Designing a nanobody against a GSKIP domain-containing protein

The target is a GSKIP domain-containing protein from Mucoromycotina.

Target sequence, possibly a single domain: MRFGSLSAELDAITREFDYGIVPGSATVFVKDEVNCIGRLDLTLLEGVMIVLEVTDQGYKVTSCSPLCNVDPALSTAQTVQAHLEAPFESMENLLMTISPMFRARFQQALYDKLQSVQAQQQLDTPLFDTTASNDHNPFDELNHWMN

Starting nanobody, numbered sequentially rather than by an antibody scheme: QVQLQESGGGLVQAGGSLRLSCAASGNTSSIFIVGWYRQAPGKERELVASIYSFGITVYADSVKGRFTISRDNAKNTVYLQMNSLKPEDTAVYYCAAILSGSRVKNPYGAEGYTYWGQGTQVTVSS

This is the structural model for those sequences.
Amino acid sequence: MRFGSLSAELDAITREFDYGIVPGSATVFVKDEVNCIGRLDLTLLEGVMIVLEVTDQGYKVTSCSPLCNVDPALSTAQTVQAHLEAPFESMENLLMTISPMFRARFQQALYDKLQSVQAQQQLDTPLFDTTASNDHNPFDELNHWMN
Amino acid sequence: QVQLQESGGGLVQAGGSLRLSCAASGNTSSIFIVGWYRQAPGKERELVASIYSFGITVYADSVKGRFTISRDNAKNTVYLQMNSLKPEDTAVYYCAAILSGSRVKNPYGAEGYTYWGQGTQVTVSS
């Protein structure tokens, strides 16, 4: 359990994955600290409502309901059905396995974070040598601005 | 705090085409989903197509392959291109929006949408 308590873990789940599910759809409805059992529902971007169970053994989907008769809901519901009760070690792995739209959002978020880190490293390094004109130096590739 | 305005409806012969526009104003950066719904007389409002802010699109089976939803972010406008129109497509077409942070369980049910346009009539004659 990531935060040393079930309550903290459930709270984190409802915030951390909002970018890749229907926003605000994650709702905790069981918080049993004695037996370390949490349950929540959320709606996947594909229009599938799932019930999740969170324990000290991991994360699993216990039920799913497609909410509409459109193709991403129906096909994703079939994928979720194939993984019912399957244990996952992280919410990220669970959601990436069952939700192609979550996977797309996760990849975009990771790409954006990596671009931000690379931009800061470029600002913090002395990449701008006043002696210009070398085409195949990695710093020269960043410095082709003089051309 | 979003306003939606549809345009582009009208009368068209079966097999023809129309392009609907949904212009958004106000707090448009918070729009998460724009959906097109339609309501024929005596029927419930039904989903036609929707588009997420990040570009994923969804279509009702009855319009798949004939209609295309798209977005122009510079104009804050969502379009519904309607081709191969049938008399059964005759309805009032509404655009609607869900904002980020809304507590919505079903993103494809009309009940989850807070912001609606006034509607534009599409009539397809045989």
């Amino acid at each position: 359990m990531r935060f040393g308590s079930l309550s903290a873990e459930l709270d984190a789940i409802t915030r951390e994955f909002d970018y890749g599910i229907v926003p605000g759809s994650a709702t905790v409805f069981v918080k049993d600290e004695v037996n370390c059992i949490g349950r929540l529902d959320l709606t996947l971007l594909e229009g599938v409502m799932i019930v999740l169970e969170v324990t000290d053994q991991g994360y699993k989907v216990t039920s799913c309901s497609p909410l509409c008769n459109v193709d991403p809901a129906l096909s994703t519901a079939q994928t979720v059905q194939a993984h019912l009760e399957a244990p996952f070690e992280s919410m990220e792995n669970l959601l990436m396995t069952i939700s192609p739209m979550f996977r797309a959002r996760f990849q975009q978020a990771l790409y954006d974070k990596l671009q931000s880190v690379q931009a800061q490293q470029q600002l913090d390094t002395p990449l701008f040598d006043t002696t210009a004109s070398n085409d195949h130096n990695p710093f020269d590739e960043l410095n082709h601005w003089m051309n | 705090q979003v306003q939606l305005q549809e345009s582009g409806g009208g009368l068209v012969q079966a097999g023809g085409s129309l392009r609907l526009s949904c212009a958004a104003s106000g707090n448009t950066s918070s729009i998460f989903i724009v959906g097109w719904y339609r309501q024929a007389p005596g029927k419930e409002r039904e989903l036609v197509a929707s588009i997420y802010s990040f570009g994923i699109t969804v279509y009702a089976d009855s319009v798949k392959g004939r209609f295309t939803i798209s977005r122009d972010n510079a104009k804050n406008t969502v379009y519904l291109q309607m081709n191969s129109l049938k008399p059964e497509d005759t309805a009032v077409y509404y655009c609607a929006a869900i904002l980020s942070g809304s507590r919505v369980k079903n993103p494809y049910g009309a009940e989850g949408y807070t912001y609606w346009g006034q509607g534009t009539q599409v009539t397809v004659s045989s």

All structures and binding outcomes here are computed, and would take experiments to confirm.

1. The first trial changes the binder's CDR2 loop: Y to L at position 52, F to W at 54 and Y to M at 59. Y52 rests on target L45 and hydrogen-bonds to its backbone, F54 lies against target L45 and R105, and Y59 grazes target V70. Set against the starting design, the variant is predicted to bind far more weakly. No reliable pose emerges, so no single replacement can be blamed. The start remains the working design.

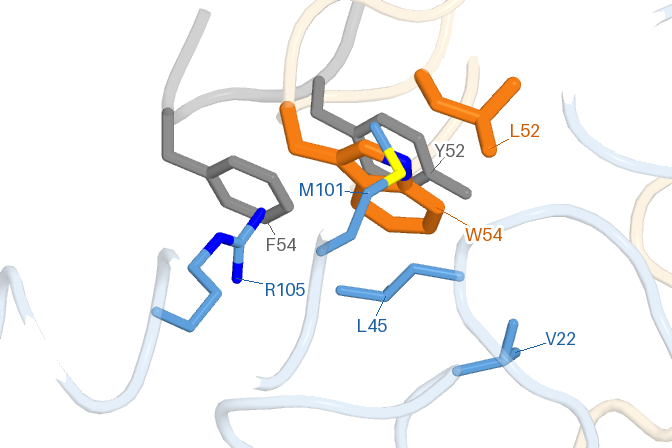
F to W at 54 and Y to L at 52, with old side chains gray, new ones orange, and target V22, L45, M101 and R105 blue. Dashes in these pictures mark polar contacts in a single prediction; only those that persist from model to model count as bonds in the text.

2. Y to F at position 108 alters a CDR3 residue that touches target E46, G47 and C68 and hydrogen-bonds to the backbone of target L45. The prediction is a large improvement, and this becomes the working design. F108 gives up the hydrogen bond, keeps the other contacts and adds target V70. Only a hydroxyl is gone, so perhaps its bond did not repay the cost of taking it out of water.

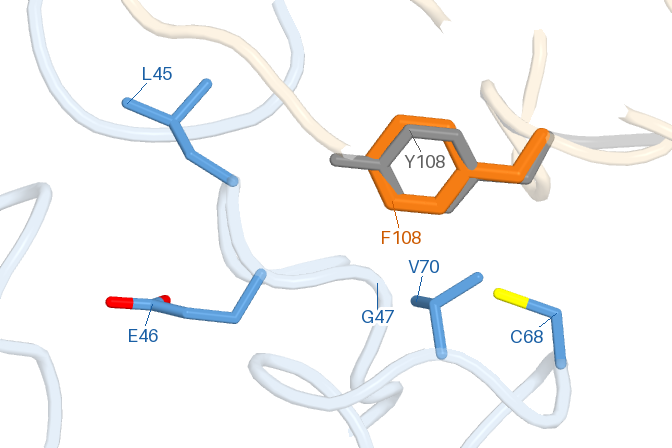
Y to F at 108, among target L45, E46, G47, C68 and V70.

3. F to W at position 54 enlarges the ring lying against target L45 and R105. Compared with the working design, predicted binding is weaker. W54 keeps both partners, and binder F32 picks up target L45. These contacts do not explain the loss, though the larger ring may fit less comfortably in the loop as it stands.

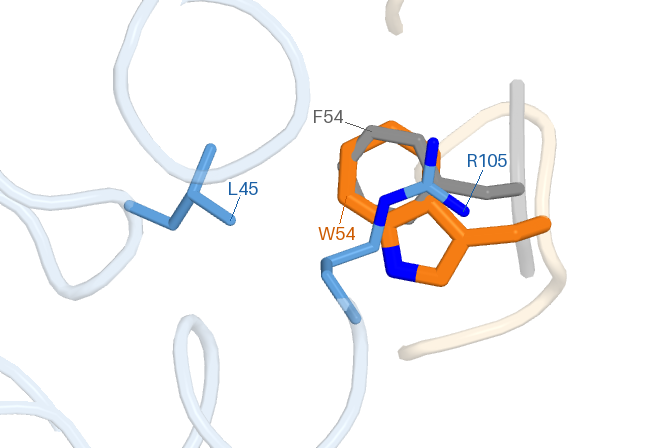
F to W at 54, beside target L45 and R105.

4. This trial combines F to E at position 54, K to R at 105 and F to Y at 108. F54 meets target L45 and R105, and F108 meets target E46, G47, C68 and V70. Binder K105 forms a salt bridge with target D41 and hydrogen bonds with target S25, T27 and T43. The variant's computed binding is inferior to the working design's. The nanobody docks differently: E54 hydrogen-bonds to target N93, the new arginine pairs with target E9, E16 and E92, and Y108 meets target Y19, A109 and D112. These new partners apparently do not make up for the old.

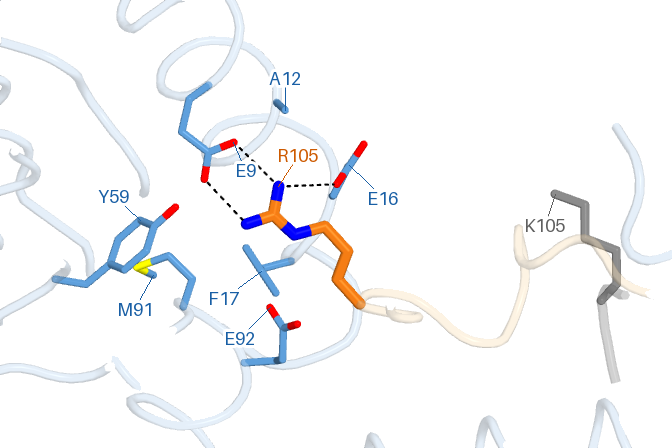
K to R at 105, with the old binder overlaid on the new pose near target E9, E16, F17 and E92.

5. The replacements are V to A at position 58, Y to F at 59 and F to T at 108. All three old residues reach target V70, Y59 only faintly, while V58 also meets target P72 and F108 covers target E46, G47 and C68. The prediction is a large step back from the working design. The variant cannot be placed with confidence. Shrinking two hydrophobic side chains plausibly leaves too little to cover this patch.

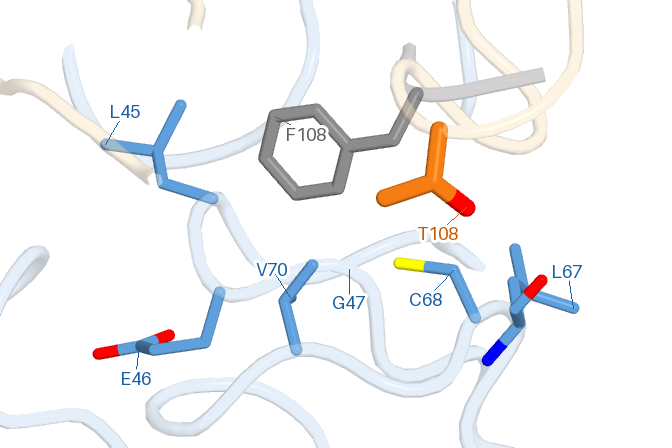
F to T at 108, overlaid on the earlier pose near target E46, G47, C68 and V70.

6. Next come Y to R at position 52, F to Y at 54 and N to D at 106. Both old rings lean on target L45, and N106 touches target L67 and hydrogen-bonds to its backbone. Against the working design, expected binding is much weaker. There is no dependable pose to inspect, but two new charges may be poorly tolerated beside the target's leucines.

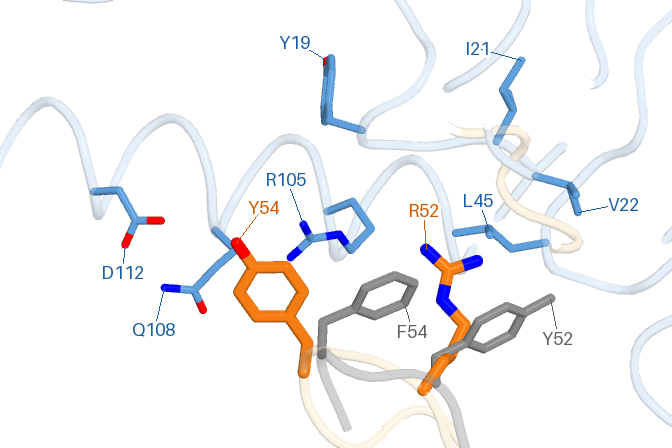
F to Y at 54 and Y to R at 52, overlaid on the earlier pose near target V22, L45 and R105.

7. Y to W at position 52 is joined by V to I at 104 and N to F at 106. Y52 and N106 hydrogen-bond to the target backbone at L45 and L67 respectively, and V104 brushes target V22 and S25. Set beside the working design, the variant has far inferior predicted binding. Its placement is uncertain. All three side chains grow, so crowding is a possible cause, as is the loss of those hydrogen bonds.

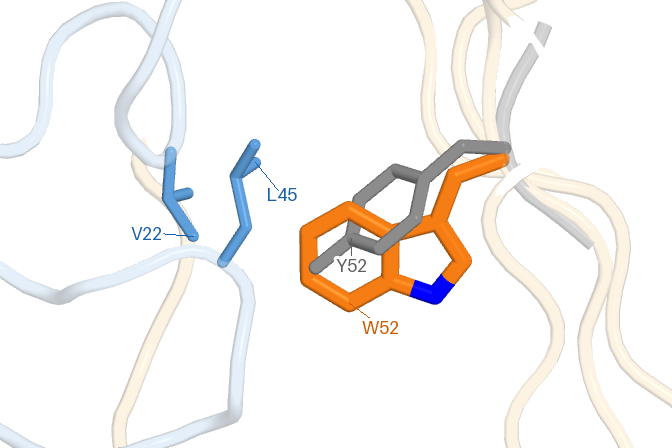
Y to W at 52, overlaid on the earlier pose beside target V22 and L45.

8. I to L at position 56 moves one methyl branch on a side chain that rests against target M101. The computed result is a large regression. L56 still touches target M101, and binder F32 gains target L45, so the contacts offer no explanation. Since the two side chains are equal in size, shape or local backbone preference probably matters here.

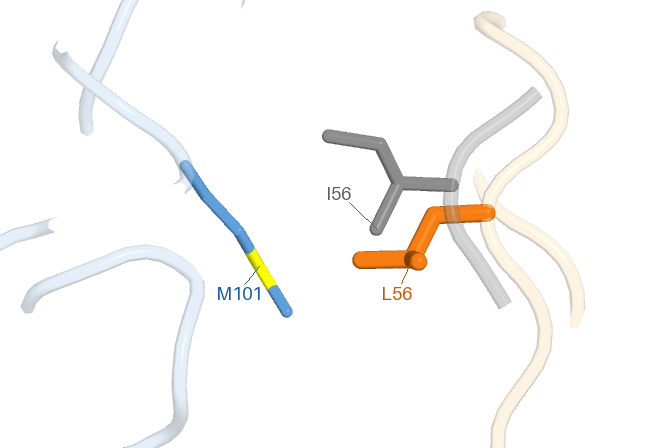
I to L at 56, next to target M101.

9. This trial makes F to D at position 32, Y to F at 59 and N to E at 106. F32, in CDR1, sits on target P23, Y59 skims target V70, and N106 holds target L67. Relative to the working design, modelled binding is far weaker. The pose changes, leaving D32 and E106 without lasting contacts and F59 just reaching target Y111. Carboxylates are probably poor partners for the proline and leucine at the original site.

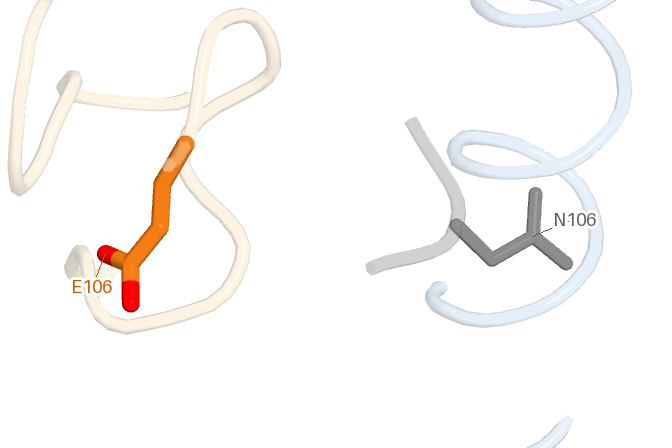
N to E at 106, with the old binder overlaid on the new pose and no target residue near enough to draw.

10. The replacements are Y to H at position 59, R to V at 103 and F to Y at 108. Y59 and R103 lightly touch target V70 and G24 respectively, while F108 lies on target E46, G47, C68 and V70. The variant is predicted to bind far less well than the working design. No trustworthy pose results. Restoring the hydroxyl removed in trial 2 probably contributes, though the other replacements may too.

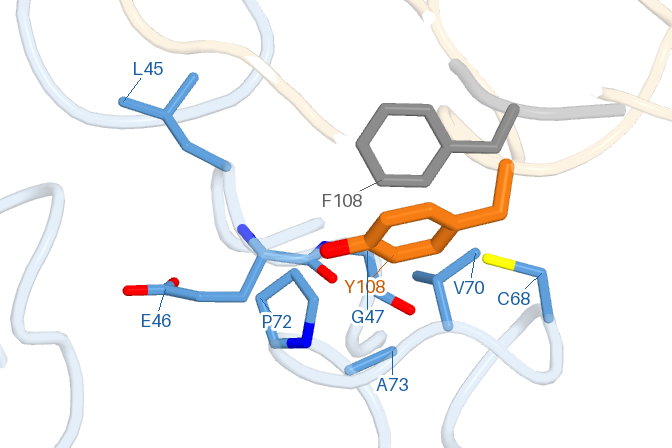
F to Y at 108, overlaid on the earlier pose near target L45, E46, G47, C68 and V70.

11. F to W at position 54 comes with I to P at 56 and S to R at 100. F54 contacts target L45 and R105, I56 contacts target M101, and S100 has no steady partner. The prediction is an improvement, and all three replacements enter the working design. W54 and P56 keep the same partners, while R100 sits near target R105, a pairing of like charges that would normally be unfavorable. Because W54 alone fared worse, context seems to matter. Proline might shape the loop to suit the larger ring, but its effect cannot be separated from that of R100.

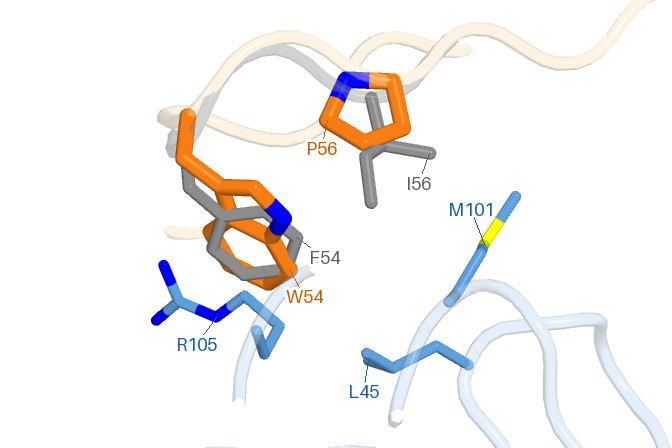
F to W at 54 and I to P at 56, with target L45, M101 and R105.

12. Y to R at position 59 puts a charge where the binder only grazes target V70. Compared with the working design, predicted binding is weaker. R59 makes the same glancing contact, which leaves the loss unexplained. The tyrosine may help support the nanobody's own structure.

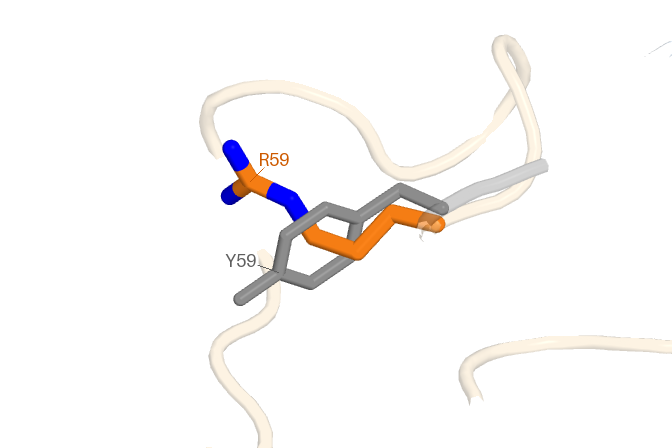
Y to R at 59, with no target residue near enough to draw.

13. I to L at position 33, G to S at 112 and T to S at 114 all change residues with no steady target contact. Set against the working design, the variant shows superior computed binding, and all three are carried forward. The new residues make no lasting contact either, and binder K105 loses its packing against target S25. The gain may be indirect, perhaps through loop shape, and cannot be assigned to one replacement.

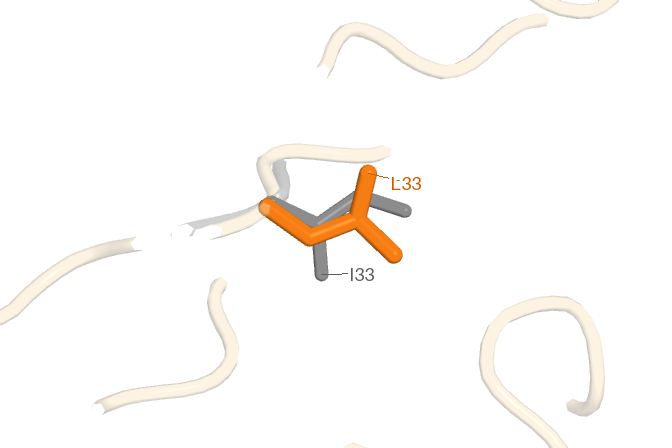
I to L at 33, with no target residue within drawing range.

14. This trial brings F to L at position 32, P to L at 56 and Y to F at 59. F32 now spans target V22 and P23, P56 meets target M101, and Y59 brushes target V70. The prediction is a large regression. L32 keeps only target P23, L56 stays on target M101, and F59 skims target V70 and D71. Binder K105 and F108 also lose target M49 and E46 respectively. Leucine at 56 is a suspect after trial 8, though the lost ring at 32 may also count.

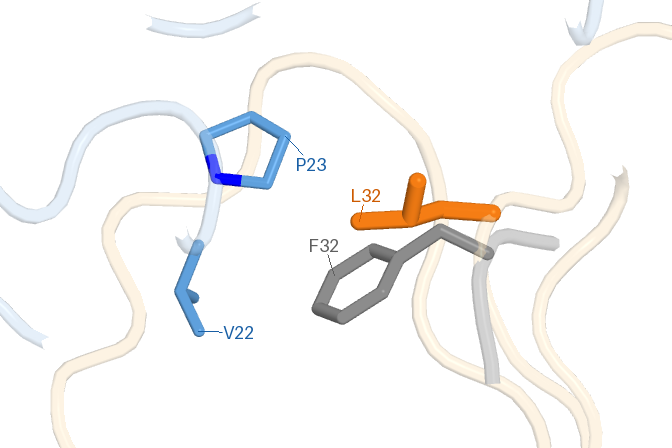
F to L at 32, beside target V22 and P23.

15. F to V at position 32 accompanies V to W at 58 and R to F at 100. F32 covers target V22 and P23, V58 covers target V70 and P72, and R100 lies near target R105. Against the working design, expected binding is weaker. V32 retains only target P23, W58 meets target C68 and V70, and F100 finds target P138. Among other shifts, binder K64 loses a salt bridge to target D71, and F108 loses target E46. Fresh contacts and fewer like-charge pairings apparently do not offset the losses.

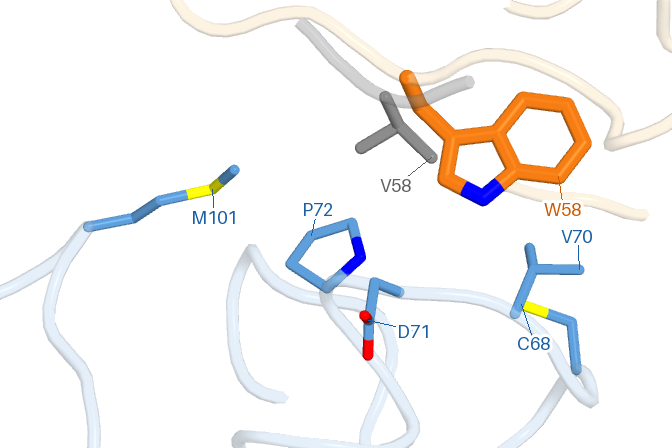
V to W at 58, among target C68, V70, D71, P72 and M101.

16. F to M at position 32 exchanges the ring on target V22 and P23 for a flexible hydrophobic chain. The variant's modelled binding is far inferior to the working design's. M32 touches only target P23, binder F108 loses target E46, and R100 is no longer close to target R105. Hydrophobicity alone seems insufficient here, and the flat ring may help seat the wider interface.

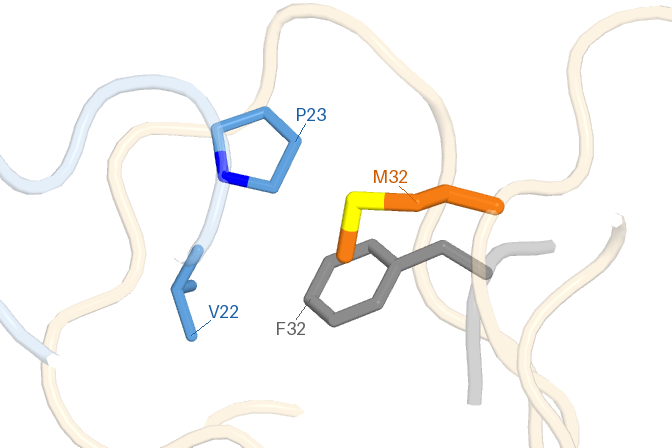
F to M at 32, beside target V22 and P23.

17. The replacements are V to A at position 58, P to Y at 107 and F to Q at 108. V58 rests on target V70 and P72, P107 on target V22, and F108 on target E46, G47 and C68. The computed outcome is a large setback. No convincing pose is found. Trimming hydrophobic surface while removing a proline that may brace CDR3 is a plausible cause.

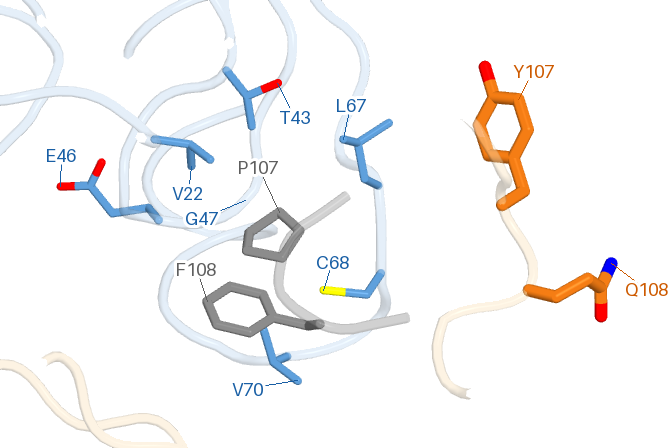
F to Q at 108 and P to Y at 107, overlaid on the earlier pose near target V22, E46, G47 and C68.

18. F to Y at position 32 adds a hydroxyl to the ring that contacts target V22 and P23. Relative to the working design, predicted binding is weaker. Y32 keeps only target P23, although binder K105 and F108 regain packing against target S25 and V70 respectively. The loss is smaller than with methionine, suggesting that the ring helps but the hydroxyl disturbs its fit.

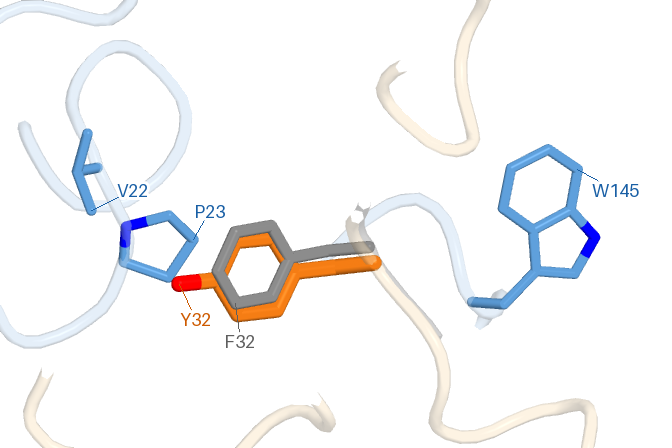
F to Y at 32, with target V22, P23 and W145.

The best design is the one from trial 13, which is predicted to bind far better than the start. It carries I to L at position 33, F to W at 54, I to P at 56, S to R at 100, Y to F at 108, G to S at 112 and T to S at 114.

Final sequence: QVQLQESGGGLVQAGGSLRLSCAASGNTSSIFLVGWYRQAPGKERELVASIYSWGPTVYADSVKGRFTISRDNAKNTVYLQMNSLKPEDTAVYYCAAILRGSRVKNPFGAESYSYWGQGTQVTVSS

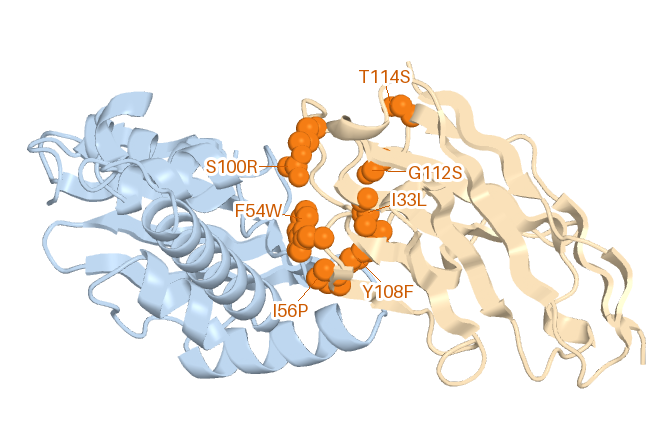
The whole final complex, with the target pale blue, the binder pale orange and side chains that differ from the start as orange spheres.

The predictions favor a binder with closely fitted hydrophobic side chains. The clearest preferences are phenylalanine at 108, against target E46, G47 and C68, and phenylalanine at 32, across target V22 and P23. Tyrosine does less well at both. In CDR2, Y52 and W54 share target L45, P56 meets target M101, and the compact V58 covers target V70 and P72. Tryptophan at 54 is favored only in the company of P56 and R100, and L33, S112 and S114 are likewise supported only as a group.

The confidently modelled final interface also has polar anchors. Binder K105 pairs with target D41 and hydrogen-bonds to target S25, T27 and T43, while framework K64 pairs with target D71. Y52 and N106 hydrogen-bond to the target backbone, and neighboring P107 rests on target V22. Positions 52, 105, 106 and 107 are changed only in combinations, so the case for keeping each is suggestive.

The predictions disfavor leucine at 56, methionine at 32 and arginine at 59. They also argue against combinations that put small or polar residues at 108, or new charges against the target's nonpolar patches.